Fitting an antibody to a VOC domain-containing protein

An arginine stands out from a helix on this VOC domain-containing protein, a long, positively charged side chain among small alanines and valines. Around it lies a site rich in prolines and dotted with glutamates. Our binder is an antibody Fv, with each chain numbered sequentially as shown. All structures and outcomes here come from computational predictions of the interface, with nothing measured.

Target: MTHSWPSHLEVGAVRFARPTAKYDDVLVFYRDVLGLPVLAQWRGHHGYDGVVLGLPGTPVHMELLQHGDPPHIPEPHPENQLVLYLRGPEAVAAAVRRLAEHGHSPVPSANPYWPEHGAVLFQDPDGWQVVLAPWVFGEEPPPTA

Starting binder: VH: EVQLVQSGAEVKKPGASVKVSCKASGYTFTRDAIHWVRQAPGQGLEWMGRIDPKNGDTNYAQKFQGRVTMTRDTSISTAYMELSRLRSDDTAVYYCARALMRYWGQGTLVTVSS VL: QSVLTQPPSVSEAPRQRVTISCSGSSSDFEGKLIHWYQQLPGKAPKLLIYYDASRAAGVSDRFSGSKSGTSASLAISGLQSEDEADYYCAALDVDKLTSVFGGGTKLTVL

Modelled complex:
Amino acid sequence: MTHSWPSHLEVGAVRFARPTAKYDDVLVFYRDVLGLPVLAQWRGHHGYDGVVLGLPGTPVHMELLQHGDPPHIPEPHPENQLVLYLRGPEAVAAAVRRLAEHGHSPVPSANPYWPEHGAVLFQDPDGWQVVLAPWVFGEEPPPTA
Amino acid sequence: EVQLVQSGAEVKKPGASVKVSCKASGYTFTRDAIHWVRQAPGQGLEWMGRIDPKNGDTNYAQKFQGRVTMTRDTSISTAYMELSRLRSDDTAVYYCARALMRYWGQGTLVTVSS
Amino acid sequence: QSVLTQPPSVSEAPRQRVTISCSGSSSDFEGKLIHWYQQLPGKAPKLLIYYDASRAAGVSDRFSGSKSGTSASLAISGLQSEDEADYYCAALDVDKLTSVFGGGTKLTVL
């Protein structure tokens, strides 16, 4: 599925960025457990430690920042989520096994939609959720639950 | 609604084969593996194997390797389990199941007696 | 030979909490994902918990699953008479695409 950006908004790449007070733990989760590639990283630059992680096969990045004297960072909403659509339930099972090997267990879903379609939810160390869904949005409808 | 409807009860003699069918409706048949599980009277659940309906690939429990054959016909959304060289201890209810074994057929009683 | 070990029976009073254990060797548990099923008399099994701790849709939050090391547990809180059933754990081998059930546990609500 592909769509063009409107001519008045010719976007070439997208980045989602957020602060963290748990930089090292969150970096381990995304880089080492989930295996996202590091595109850029710095320490102590104008008081910040930071990393830009790629979402492979897309022009989308995730940035994590920690200031040495951080302001209050509010708790995420339980439905603040990164949704990863995987190619079928066996791909989800493999991802869940990898997360379990690194000490992570599934968490409950507030929205019944996810378990109804066989998805599994995890939390990163900041409490943001990662959803592993067993279909590819836009290529096929959600599986029957 | 998702349904798995199995063929009716069978009575077989030792040494024969049985083929149980499982007709799926209410979902895209090729998206989920079909599992076969049996339960002898008064006993626990015993996983026999699975088939991927998209390509026909199978994985069998070691105990049944060489005696079980799982197949499917995608044109009629139906999976099959055939168990050969039947013995009296193969008497059981045979179930098909899909979607992490969340949806189960009604079961098929196979009785093996001389 | 790869049958997961469950206690044959457990019992507990209404409104109390019970846990049902499921254990095996490291080869039966390491790298495996655990499901839990409820089977009422004369009925097909019903999925309660998948992938160690995910609750299936429509299952009461009185049911929860956990896994640690070579052991997994199903917990049922607020026991009700309709919870009397047989309970099975199952281990999914993600690499071989095979499964194995535990021996089953009969729960009695006294």

In the starting model, that arginine, Arg97, forms a salt bridge with light-chain Asp95. Light-chain Leu33, Tyr51 and Val94 lie against the same target helix. Heavy-chain Arg50 and Arg31 pair with the target's Glu90 and Glu140, respectively.

If the binder takes on heavy-chain Y27D, its predicted engagement with the target is impaired. Tyr27 has no steady contact, whereas the aspartate rests against the target's Pro143. Heavy-chain Arg31 picks up other contacts but loses its salt bridge to the target's Glu140, which may outweigh those gains. The tyrosine stays.

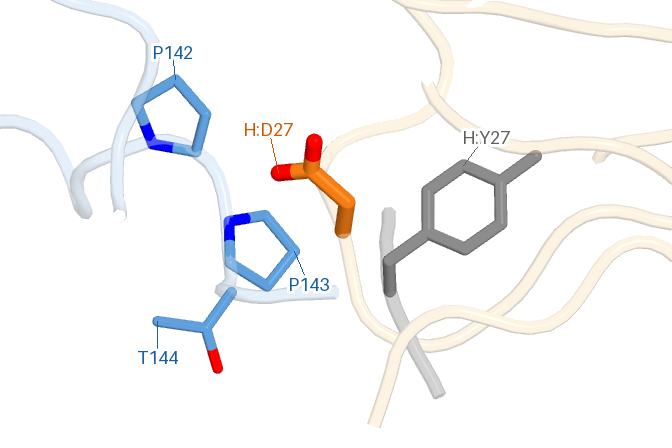
Heavy-chain Y27D near target Pro142, Pro143 and Thr144, with the old side chain gray, the new one orange and target residues blue. The close-ups each come from a single predicted structure, whose polar contacts are dashed; the discussion ignores those that don't recur across predictions.

Judged against the best design so far, heavy-chain D57N/R102K with light-chain A53V/S54V confers about the same predicted binding. Heavy-chain position 57 stays clear of the target, and 102 gives up its faint contacts. Both new valines touch the target's Pro106, but light-chain Tyr50 loses its backbone hydrogen bond to target Ala119, and light-chain Ala57 leaves target Glu116. Gains and losses may cancel, and none of the mutations is kept.

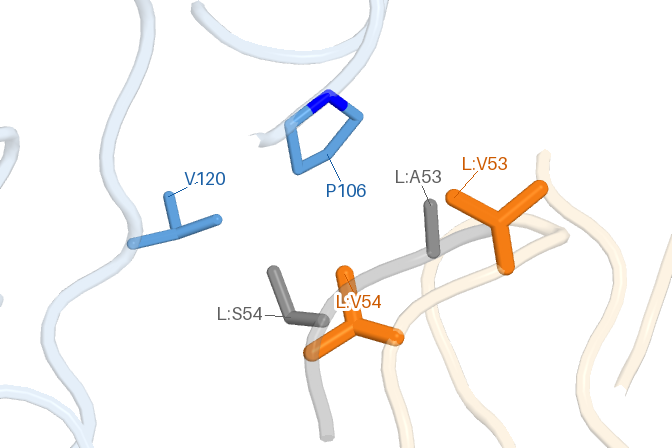
Light-chain A53V/S54V with target Pro106 and Val120.

Heavy-chain R31F leaves the antibody a weaker binder in the model. Arginine offers a salt bridge to the target's Glu140, a hydrogen bond to the backbone of Pro141 and contact with Pro143. Phenylalanine merely leans on Glu140. Its ring can supply neither the charge nor the hydrogen bond, which probably explains the loss, so arginine remains.

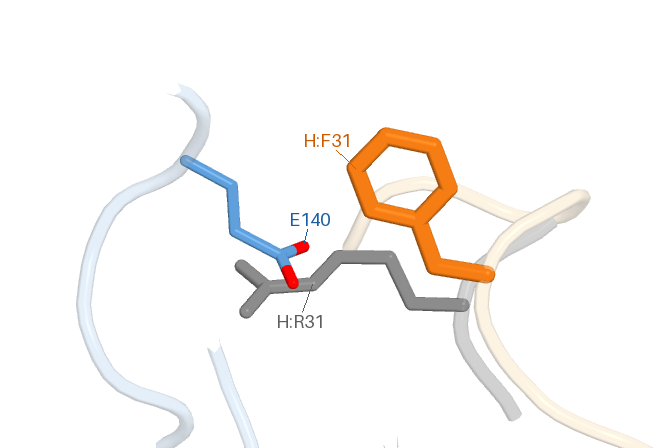
Heavy-chain R31F beside target Glu140, with the old binder laid onto the new pose.

Relative to the best design so far, light-chain Y51W is predicted to bind far worse. Tyr51 nestles against the target's Ala93, Val96 and Val120 and hydrogen-bonds to the backbone of Pro89. With tryptophan, the model cannot place the antibody reliably. The larger ring, which lacks tyrosine's hydroxyl, plausibly fits this spot poorly, and it is discarded.

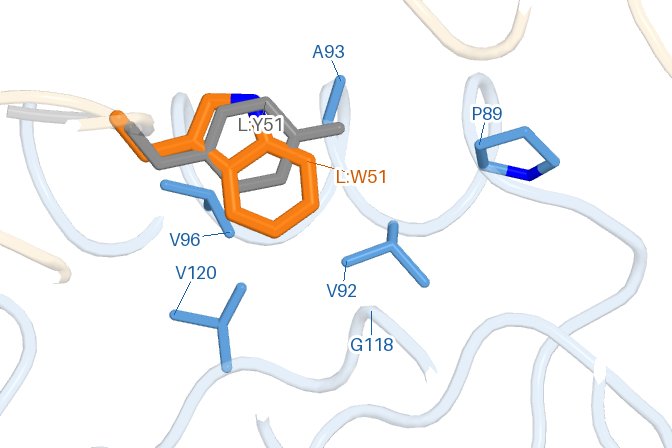
Light-chain Y51W among target Pro89, Val92, Ala93, Val96, Gly118 and Val120.

With light-chain V94D, engagement is expected to be severely impaired. Val94 covers the target's Ala93, Ala94 and Arg97, and the variant has no dependable binding geometry. An acid near Arg97 might sound attractive, but the likely problem is that it strips a charged group of water against two alanines. Valine stays.

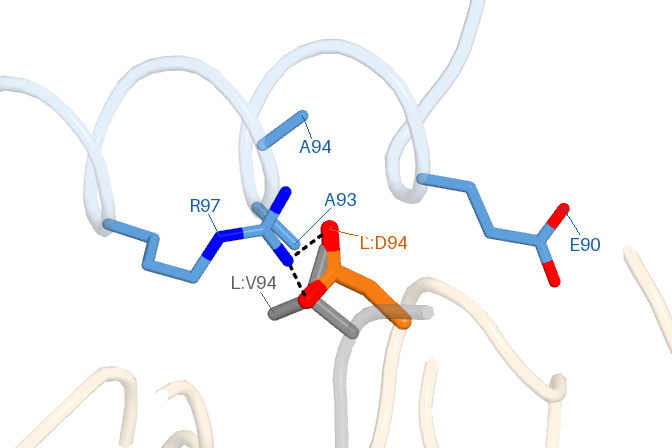
Light-chain V94D with target Glu90, Ala93, Ala94 and Arg97.

Heavy-chain Y103F with light-chain S54I/L92F/D95F confers greatly diminished predicted binding. The mutations remove the light-chain Asp95 salt bridge to target Arg97 and alter heavy-chain Tyr103, which hydrogen-bonds to the backbone of target Ala145. They also add bulk at light-chain positions 54 and 92, which have little or no target contact. The resulting complex is too uncertain to interpret, so the set is dropped with no single culprit identified.

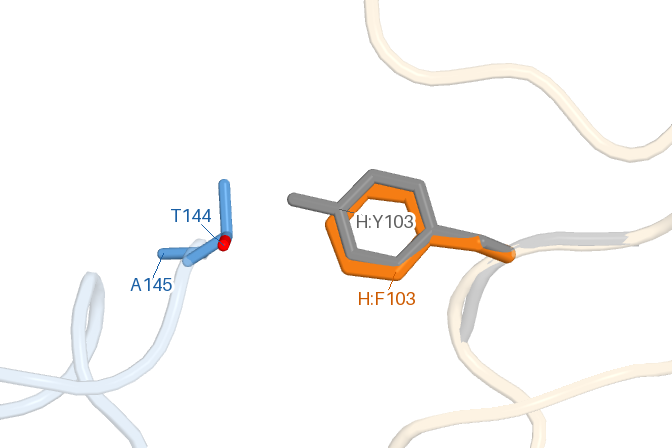
Heavy-chain Y103F near target Thr144 and Ala145, with the variant laid onto the earlier design's pose.

Heavy-chain R102K on its own leaves the antibody about as good a binder by prediction. Arginine only brushes the target's Pro115 and Glu116, and lysine only brushes Ala145. Swapping one loosely engaged positive side chain for another seems to matter little, and the design stays as it is.

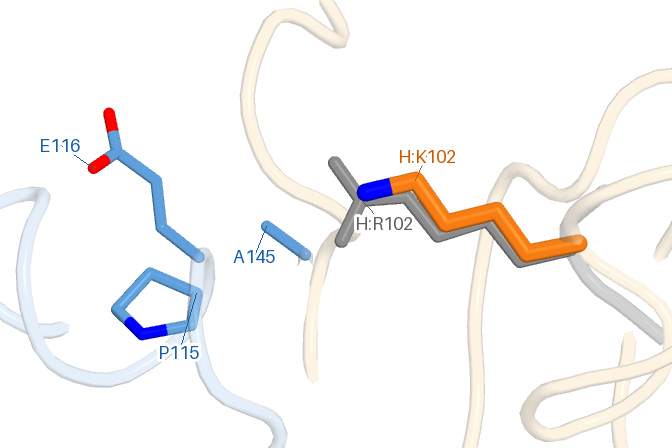
Heavy-chain R102K with target Pro115, Glu116 and Ala145.

Relative to the best design so far, light-chain S54A is predicted to bind better. Serine grazes the target's Pro106 and Val120, while alanine settles against Pro106, taking over that contact from light-chain Ala53. A small nonpolar group may suit the proline ring better than a hydroxyl does. Valine also reached Pro106 without a net gain, though alongside other mutations. S54A is carried forward.

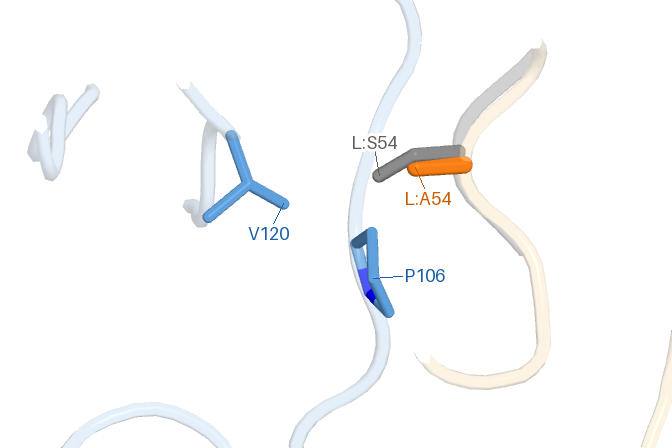
Light-chain S54A beside target Pro106 and Val120.

If this updated binder takes on heavy-chain D57E/A99L and light-chain F29I/S99T, its predicted engagement is roughly preserved. Only heavy-chain position 99 meets the target: alanine skims Pro89, whereas leucine presses against both Pro89 and Pro143. Meanwhile heavy-chain Arg31 loses its own contact with Pro143, so this may be more an exchange than an addition. The variant is set aside.

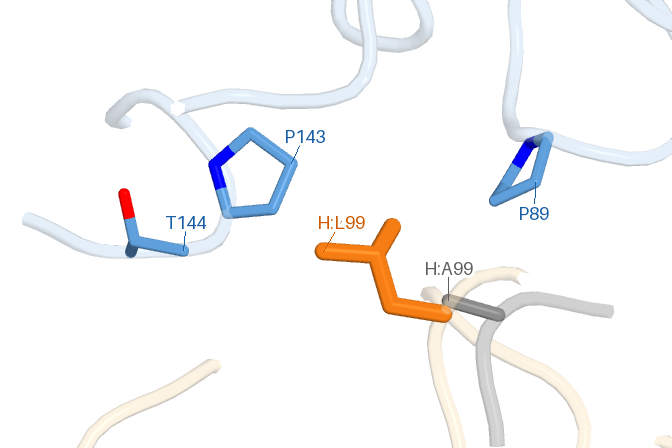
Heavy-chain A99L with target Pro89, Pro143 and Thr144.

Judged against the best design so far, heavy-chain R50Y/L100I with light-chain L33V/D95G confers much weaker predicted binding. Heavy-chain Arg50 and light-chain Asp95 can no longer form their salt bridges to target Glu90 and Arg97. The leucines that sat against target Pro89 and against Ala93, Val96 and Arg97 also change shape. No convincing arrangement emerges, and although the lost charge pairs are natural suspects, their share cannot be separated. Nothing is kept.

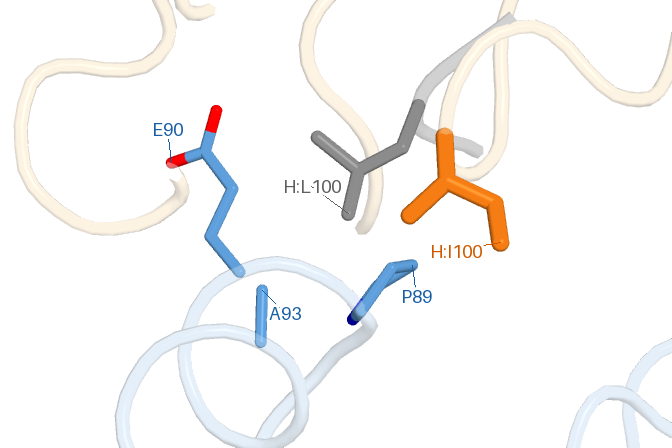
Heavy-chain L100I near target Pro89, Glu90 and Ala93, with the variant laid onto the earlier design's pose.

Heavy-chain Y103F with light-chain G31A/V94Q/D95S leaves a far weaker binder in the model, again with no trustworthy placement. Heavy-chain Tyr103 had rested on target Ala145, and the three light-chain residues had all been near target Arg97. Making Val94 polar while removing the charge of Asp95 could undo the hold on that helix, but no mutation is tested alone here. These too are dropped.

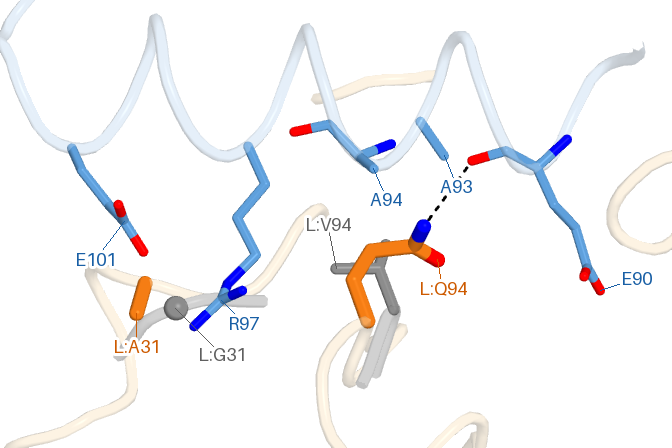
Light-chain G31A/V94Q with target Glu90, Ala93, Ala94, Arg97 and Glu101.

Relative to the best design so far, heavy-chain A99L/L100N/R102Q with light-chain S99T is expected to bind better. This time heavy-chain Leu99 lies against the target's His117 and Gly118. Asn100 touches target Pro89 more lightly than leucine did, Gln102 skims Pro115 and Glu116, and light-chain Thr99 has no steady contact. Heavy-chain Tyr103 gains a hydrogen bond to the backbone of target Glu116, and light-chain Leu97 meets target Glu90.

A99L and S99T appeared earlier with no net benefit, so the gain may depend on how this heavy-chain loop sits as a whole. All four mutations are carried forward.

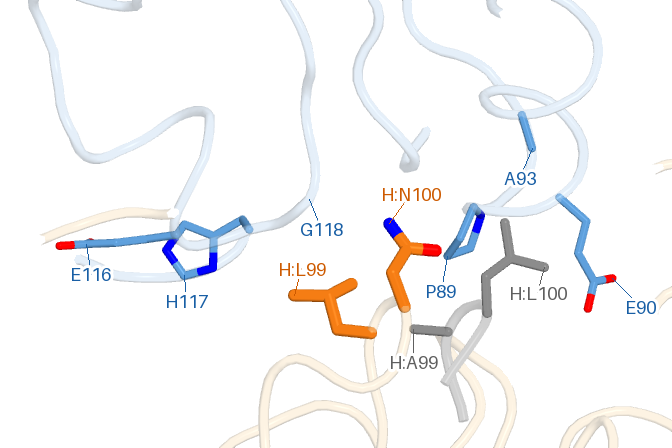
Heavy-chain A99L/L100N with target Pro89, Glu90, Ala93, Glu116, His117 and Gly118.

If that design takes on heavy-chain L99A/Q102K and light-chain E30A/A54V, its predicted engagement is greatly impaired. Heavy-chain position 99 retreats from target His117 and Gly118, and Lys102 drifts toward Ala145. Light-chain position 30 remains out of contact, while Val54 still reaches target Pro106. Heavy-chain Tyr103 trades its hydrogen bond at target Glu116 for bonds to the target's tail, and heavy-chain Arg31 and light-chain Tyr50 lose their backbone hydrogen bonds. The combined changes appear to loosen the fit around target residues 116 to 119, and they are not adopted.

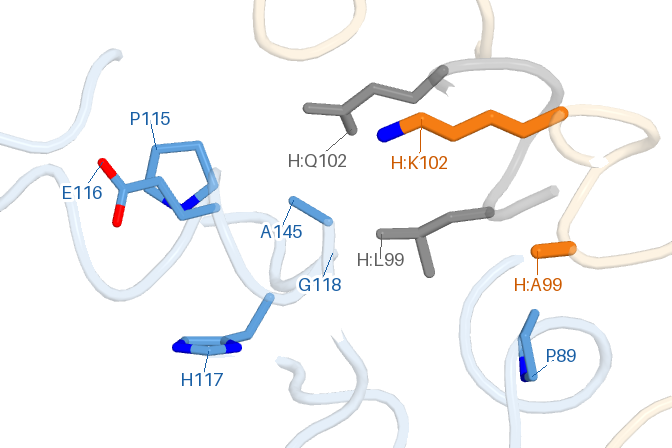
Heavy-chain L99A/Q102K with target Pro89, Pro115, Glu116, His117, Gly118 and Ala145.

Judged against the best design so far, heavy-chain Q102D confers sharply diminished predicted binding. Glutamine lightly touches the target's Pro115 and Glu116, while aspartate makes no steady contact. Heavy-chain Met101 gains contacts, but Leu99 leaves target His117 and Gly118, and Tyr103 loses its bond to Glu116. Repulsion between the new acid and that glutamate may shift the loop, showing how a lightly engaged position can affect its neighbors. Glutamine stays.

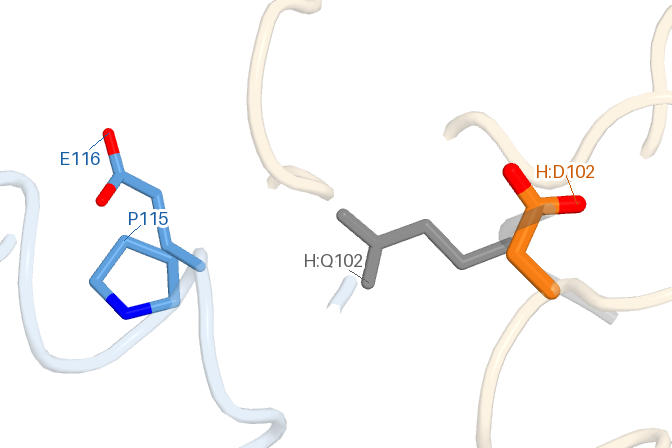
Heavy-chain Q102D near target Pro115 and Glu116.

The best design overall carries heavy-chain A99L/L100N/R102Q and light-chain S54A/S99T. It has a confidently modelled interface and is predicted to bind far better than the starting antibody.

Final binder: VH: EVQLVQSGAEVKKPGASVKVSCKASGYTFTRDAIHWVRQAPGQGLEWMGRIDPKNGDTNYAQKFQGRVTMTRDTSISTAYMELSRLRSDDTAVYYCARLNMQYWGQGTLVTVSS VL: QSVLTQPPSVSEAPRQRVTISCSGSSSDFEGKLIHWYQQLPGKAPKLLIYYDAARAAGVSDRFSGSKSGTSASLAISGLQSEDEADYYCAALDVDKLTTVFGGGTKLTVL

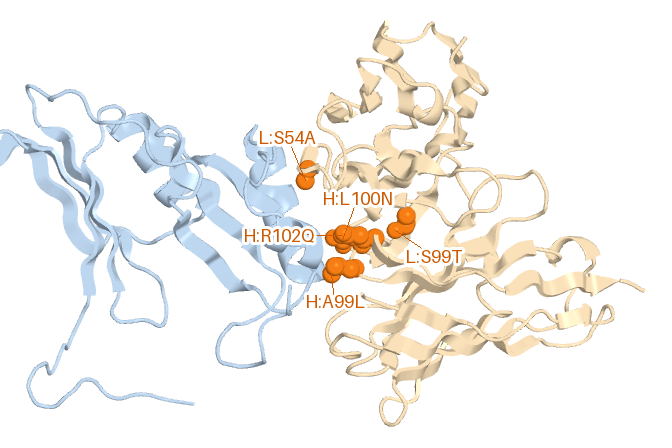
The whole final complex, with the target pale blue, the binder pale orange and side chains that differ from the start shown as orange spheres.

Against this target, the predictions favor nonpolar cover for the helix, flanked by matched charges. Light-chain Tyr51 and Val94 have the clearest support, with Leu33 lying alongside them. Heavy-chain Arg31 suits target Glu140. The pairings of heavy-chain Arg50 with target Glu90 and light-chain Asp95 with target Arg97 also look worth keeping, though they were only disrupted in groups.

The models also favor a small alanine at light-chain 54 against target Pro106, and the heavy-chain combination of Leu99, Asn100 and Gln102, which accompanies Tyr103 bonding to the backbone of target Glu116. They argue against tryptophan at light-chain 51, phenylalanine at heavy-chain 31, and aspartate at light-chain 94 or heavy-chain 27 or 102.